# Side-chain swaps in a nanobody against a putative zinc ribbon protein

The target was a putative zinc ribbon domain-containing protein from Chitinophagaceae.

Target sequence: MKNRQLCQSCSMPIEDPVLRGTQKDGSKSSEYCKYCYQDGAFVDPALTLDEMRSIVIRKMEENKIPEDIIEVAVSSLPHLKRWNQASLKR

Starting nanobody, numbered sequentially along the chain: EVQLVESGGGLVQPGRSLTLSCAASGFISDNIIHGWYRQAPGKQRELVAAIFDDATHQADSVKGRFTISRDNAKNSIYLQMNSLRPEDTALYYCARFTLPAHGVLDVWGQGTQVTVSS

All structures and binding outcomes here were computed, and none was measured.

## N31T

Upon the N31T swap, the complex was predicted to form less readily. In the binder's CDR1 loop, N31 had rested against target L6 and hydrogen-bonded to S11. The threonine design could not be placed reliably, leaving the cause unclear, and the starting nanobody remained the parent sequence.

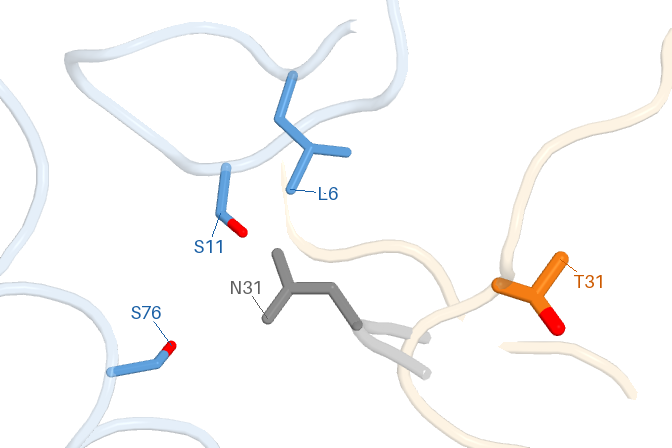
N31T overlaid on the earlier pose near target L6 and S11, with the old side chain gray, the new one orange and target residues blue. Dashes in these pictures mark polar contacts in a single prediction; the discussion ignores those that don't recur across predictions.

## P100S and V104L

With P100S and V104L in CDR3, the binder was expected to bind far more avidly. P100 had leaned on target M12, which serine only grazed. L104 kept valine's contact with target K59 and also reached M60, plausibly burying more nonpolar surface. Neither swap was tested alone, and both entered the parent sequence.

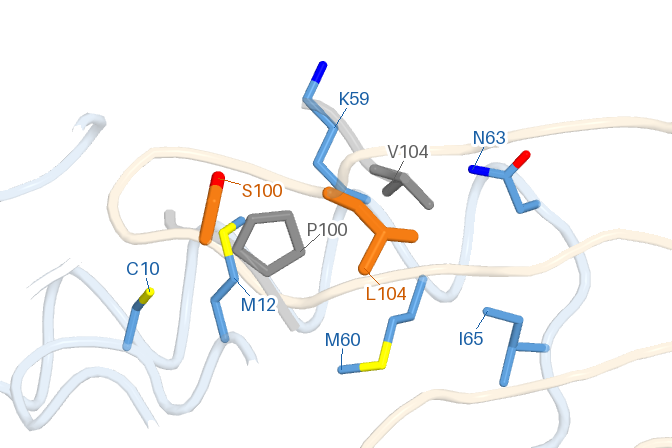
P100S and V104L beside target C10, M12, K59 and M60.

## F52Y

Per the model, F52Y in CDR2 probably left affinity about the same. Either ring lay against target V72 and A73, so the hydroxyl seemed to add little, while binder A55 lost touch with V72. The parent sequence kept F52.

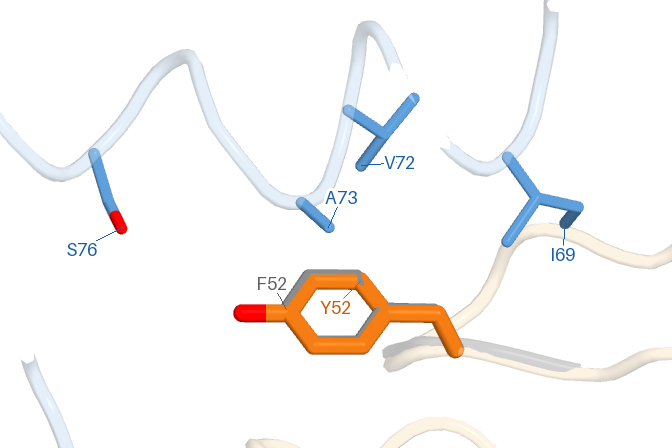
F52Y beside target I69, V72 and A73.

## F27I

When the binder took on F27I in CDR1, the computed result was essentially no change in binding. F27 had touched target P13, whereas isoleucine only brushed N3 and E15. Binder S29 gained a hydrogen bond to target N3, perhaps offsetting binder I33's lost contact with target M60. The swap was not kept.

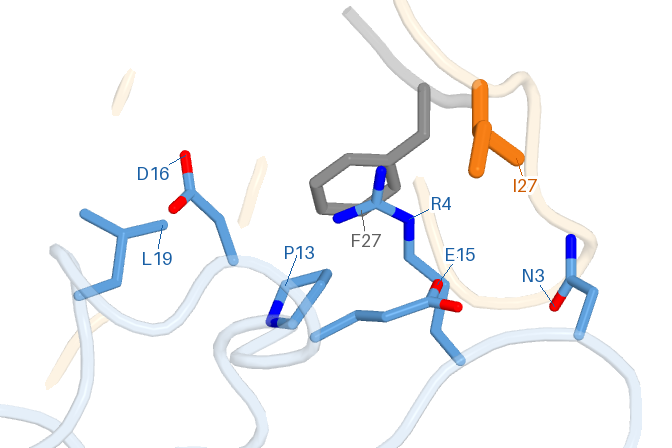
F27I near target N3, P13 and E15.

## N31L and H102Y

Binding was modelled for N31L with H102Y, which together hurt it badly. L31 still met target L6. In CDR3, H102 had skimmed target I55, while tyrosine settled against Y35, and binder L99 lost target A73. These modest changes did not explain so large a drop, and the parent sequence stood.

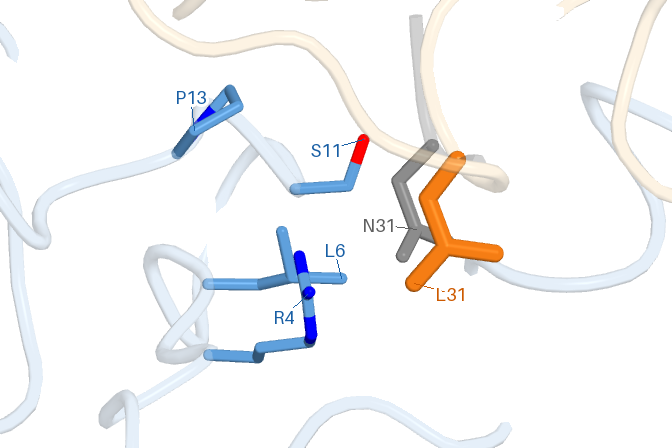
N31L near target R4, L6 and S11.

## L99D

Scoring L99D in CDR3 suggested much poorer predicted binding. Leucine had nestled against target A73 and L77, whereas aspartate sat against V56. Burying a charge among these nonpolar helix residues probably cost more than binder H102 gained by reaching target Y35. L99 stayed.

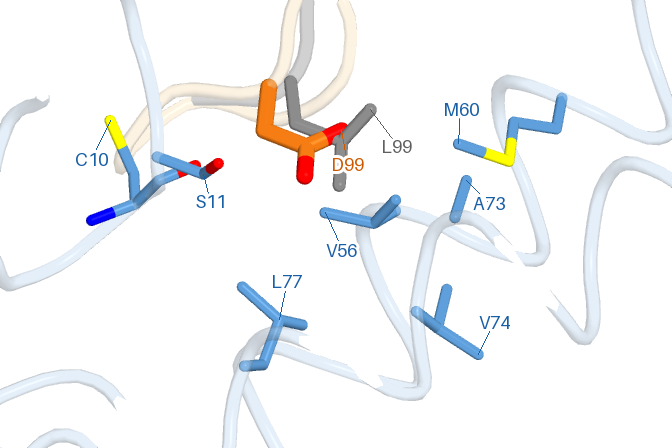
L99D among target V56, M60, A73 and L77.

## F27L and I33V

Upon the CDR1 swaps F27L and I33V, the modelled complex formed less readily. Residue 27 moved from target P13 to E15. I33 had spanned target M60, I65, I69 and A73, but the shorter valine reached only I65 and I69. Binder L99 and L105 also lost target A73 and M12, respectively. Thinner hydrophobic packing was a plausible cause, and neither swap was kept.

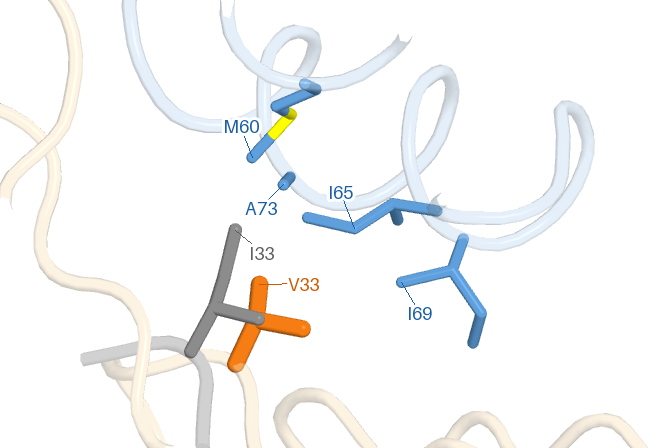
I33V facing target M60, I65, I69 and A73.

## I33F

With I33F, the binder was predicted to bind far less avidly. Like valine, phenylalanine held target I65 and I69 but lost M60 and A73, and the same CDR3 contacts disappeared. Although binder F52 and H102 gained contacts, the flat ring apparently fitted this site poorly. I33 stayed.

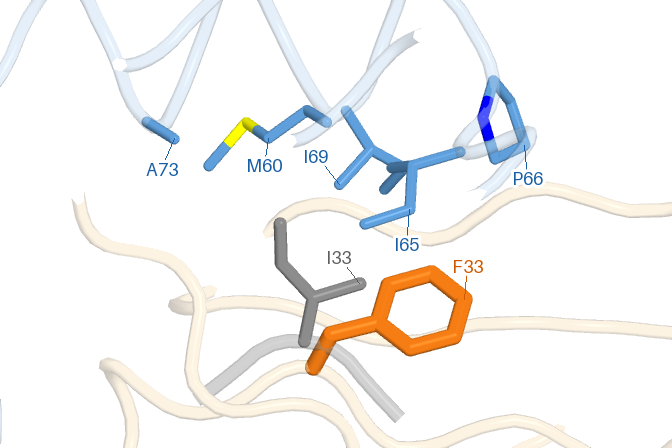
I33F facing target M60, I65, I69 and A73.

## N31Y

Per the model, N31Y probably boosted affinity. Tyrosine kept asparagine's contact with target L6, lay against R4 and hydrogen-bonded to the K2 backbone. A long ring with a polar tip seemed well suited to reaching the target's N-terminal stretch. Y31 joined the parent sequence.

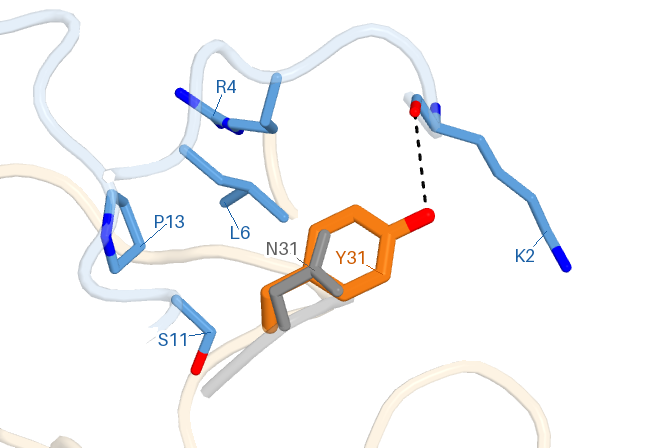
N31Y beside target K2, R4 and L6.

## A101P

When the binder took on A101P in CDR3, the result was an improvement in predicted binding. Alanine had made only glancing contacts, whereas proline fitted against target C10, Y35 and C36. Binder H102 gained a hydrogen bond to target D44, and binder L99 traded target A73 for M60. Proline may have both filled the space and steadied the loop. It was carried forward.

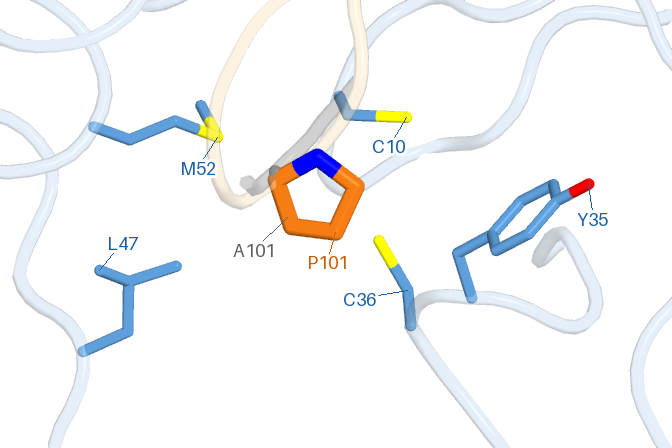
A101P beside target C10, Y35 and C36.

## P101K

Binding was computed for P101K, which hurt it severely. Lysine touched target Y35, C36 and L47 and hydrogen-bonded to the Y35 backbone, but gave up C10. Binder H102 lost its hold on target D44 and L47, suggesting that proline had helped position its neighbour. The parent sequence kept P101.

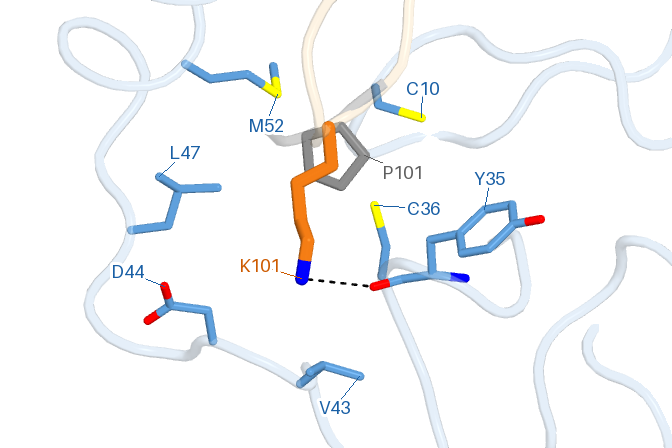
P101K among target Y35, C36, D44 and L47.

## F27I and P101L

Scoring F27I with P101L pointed to much poorer modelled binding. F27, by now against target D16, gave way to an isoleucine that scarcely reached R4. L101 met target C36 and L47 but lost C10 and Y35, and binder L99, H102 and L105 each shed a contact. Since F27I had been neutral in an earlier parent sequence, P101L was the likelier cause. Both were dropped.

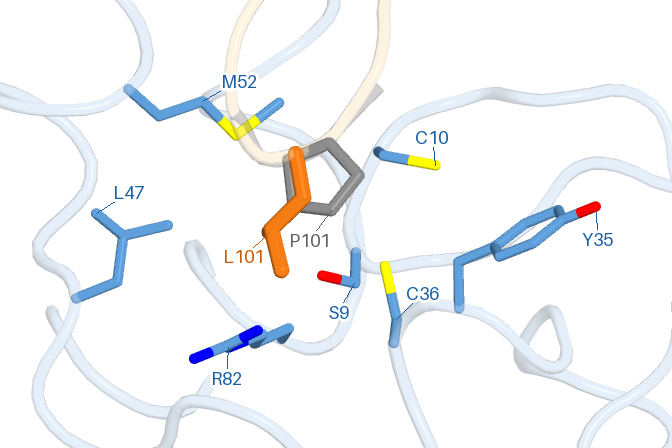
P101L among target C10, Y35, C36 and L47.

## I33W

Upon the I33W swap, the complex was expected to form far less readily. No dependable pose emerged, so the new contacts were unknown. Tryptophan may have been too bulky for isoleucine's place among target M60, I65, I69 and A73. The parent sequence was unchanged.

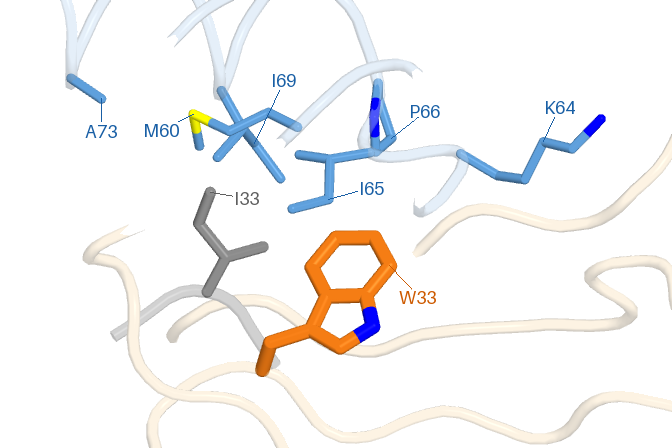
I33W with target M60, I65, I69 and A73.

## Y31D and P101R

With Y31D and P101R, the modelled binder bound far less avidly. D31 kept target L6 but lost tyrosine's packing and hydrogen bond, both made with R4 in this parent sequence. R101 gave up target C10 and formed a salt bridge with D44, which binder H102 released. The new charge pair apparently could not repay these losses, and neither swap was kept.

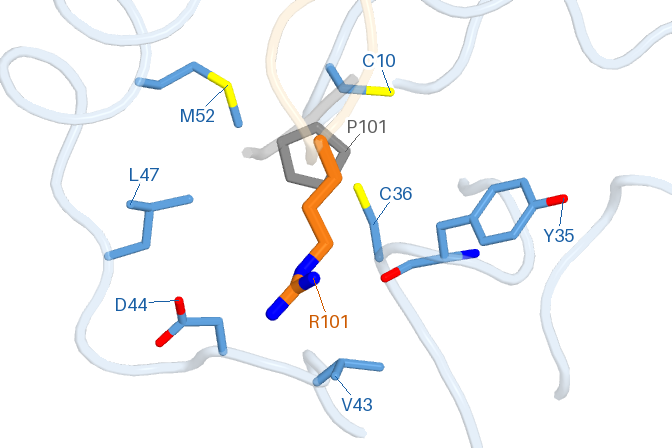
P101R near target Y35, C36 and D44.

## Y31N and L99P

Per the model, Y31N with L99P probably lowered affinity. N31 lost target R4, while P99 kept M60 but exchanged V56 and L77 for A73. The pose shifted, with both new residues hydrogen-bonding to target S11 and binder T98 to target K59. Those bonds seemingly did not replace the lost packing, and the parent sequence stood.

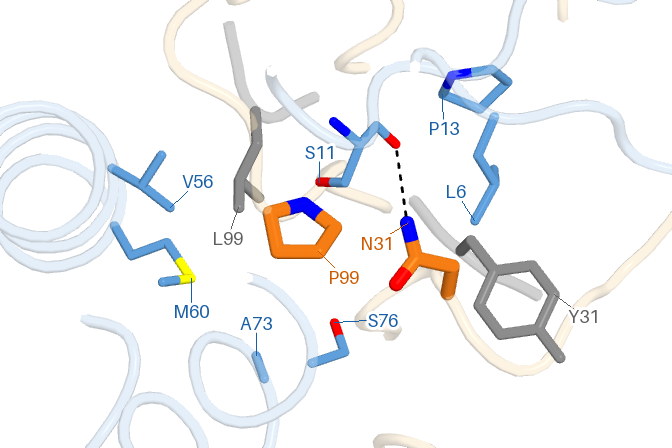
Y31N and L99P near target L6, S11, M60 and A73.

## P101S and H102G

When the binder took on P101S and H102G, the computed result was a large loss of binding. Serine only skimmed target C10, Y35 and C36, and glycine had no side chain to hold D44 and L47. The smaller residues probably left the loop both underpacked and floppier. Both were discarded.

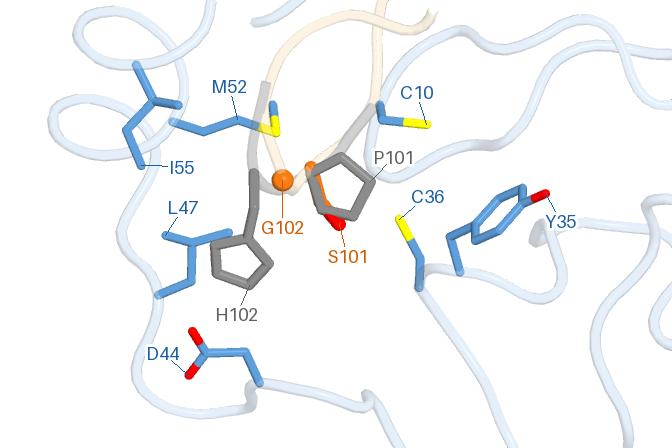
P101S and H102G near target C10, Y35, C36 and D44.

## S100R and P101N

Binding was predicted for S100R with P101N, which hurt it greatly. Unlike the loosely touching serine, R100 pressed against target M12 and Y35, possibly displacing binder L105, which lost both. N101 hydrogen-bonded to target S9 but lacked proline's contacts with C10 and Y35. Neither swap was retained.

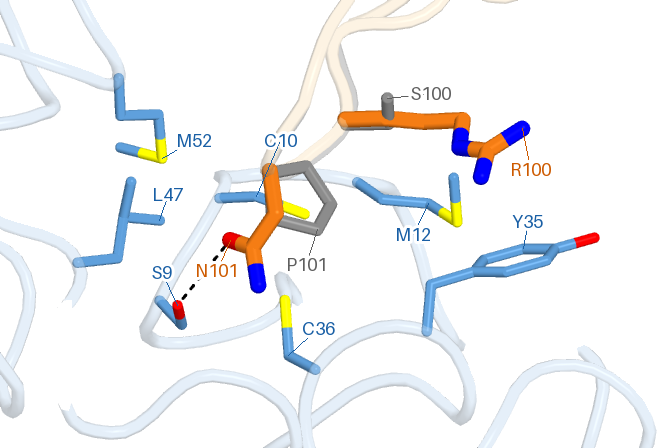
S100R and P101N near target S9, M12, Y35 and C36.

## G103F

Scoring G103F in CDR3 suggested far poorer predicted binding. Phenylalanine leaned on target K59, which glycine had hardly reached. Despite new backbone hydrogen bonds elsewhere, binder T98, L99 and P101 lost target M12, M60 and C10, respectively. The loop may have needed glycine's small size or backbone freedom, and G103 stayed.

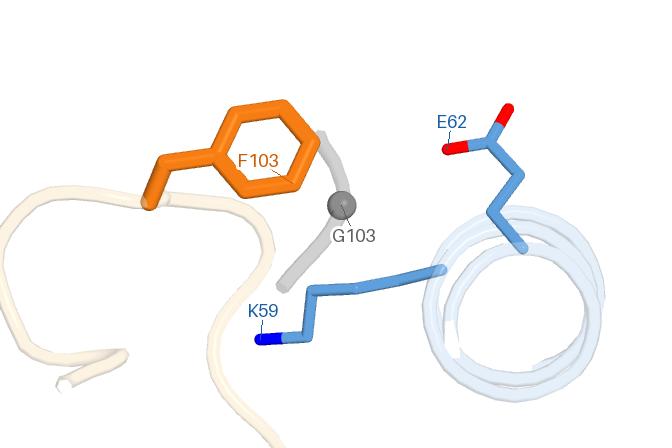
G103F near target K59 and E62, with the old binder overlaid on the new pose.

## The final sequence and what the target wanted

The best design carried N31Y, P100S, A101P and V104L. It had a confidently modelled interface and was predicted to bind far better than the starting nanobody.

Final sequence: EVQLVESGGGLVQPGRSLTLSCAASGFISDYIIHGWYRQAPGKQRELVAAIFDDATHQADSVKGRFTISRDNAKNSIYLQMNSLRPEDTALYYCARFTLSPHGLLDVWGQGTQVTVSS

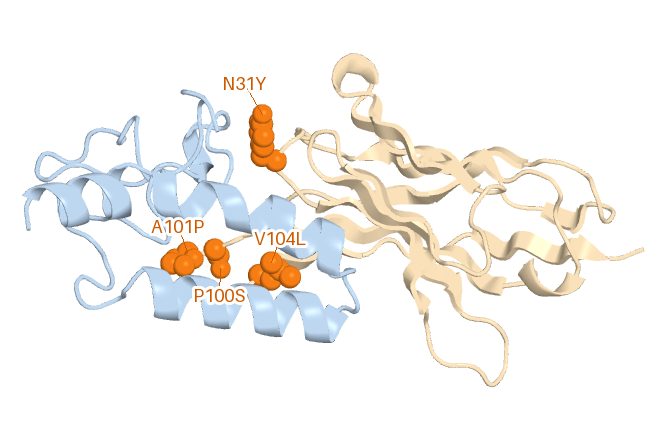
The whole final complex, with the target pale blue, the binder pale orange and side chains that differ from the start as orange spheres.

The predictions favored closely fitting nonpolar side chains against the target's helices: binder I33 on target M60, I65, I69 and A73, binder L99 on V56, M60 and L77, and binder L104, introduced alongside S100, on K59 and M60. Either phenylalanine or tyrosine served at binder position 52, and position 27 tolerated isoleucine.

Against the target's loops, they favored tyrosine at 31 to reach target R4 and L6, and proline at 101 to fit target C10, Y35 and C36, followed by a histidine that bonded to target D44 and a glycine at 103.

They disfavored aromatic bulk at binder positions 33 and 103, aspartate at 99, threonine at 31 and every design that replaced P101. A new hydrogen bond or salt bridge did not improve predicted binding in designs that gave up the fit of L99 or P101.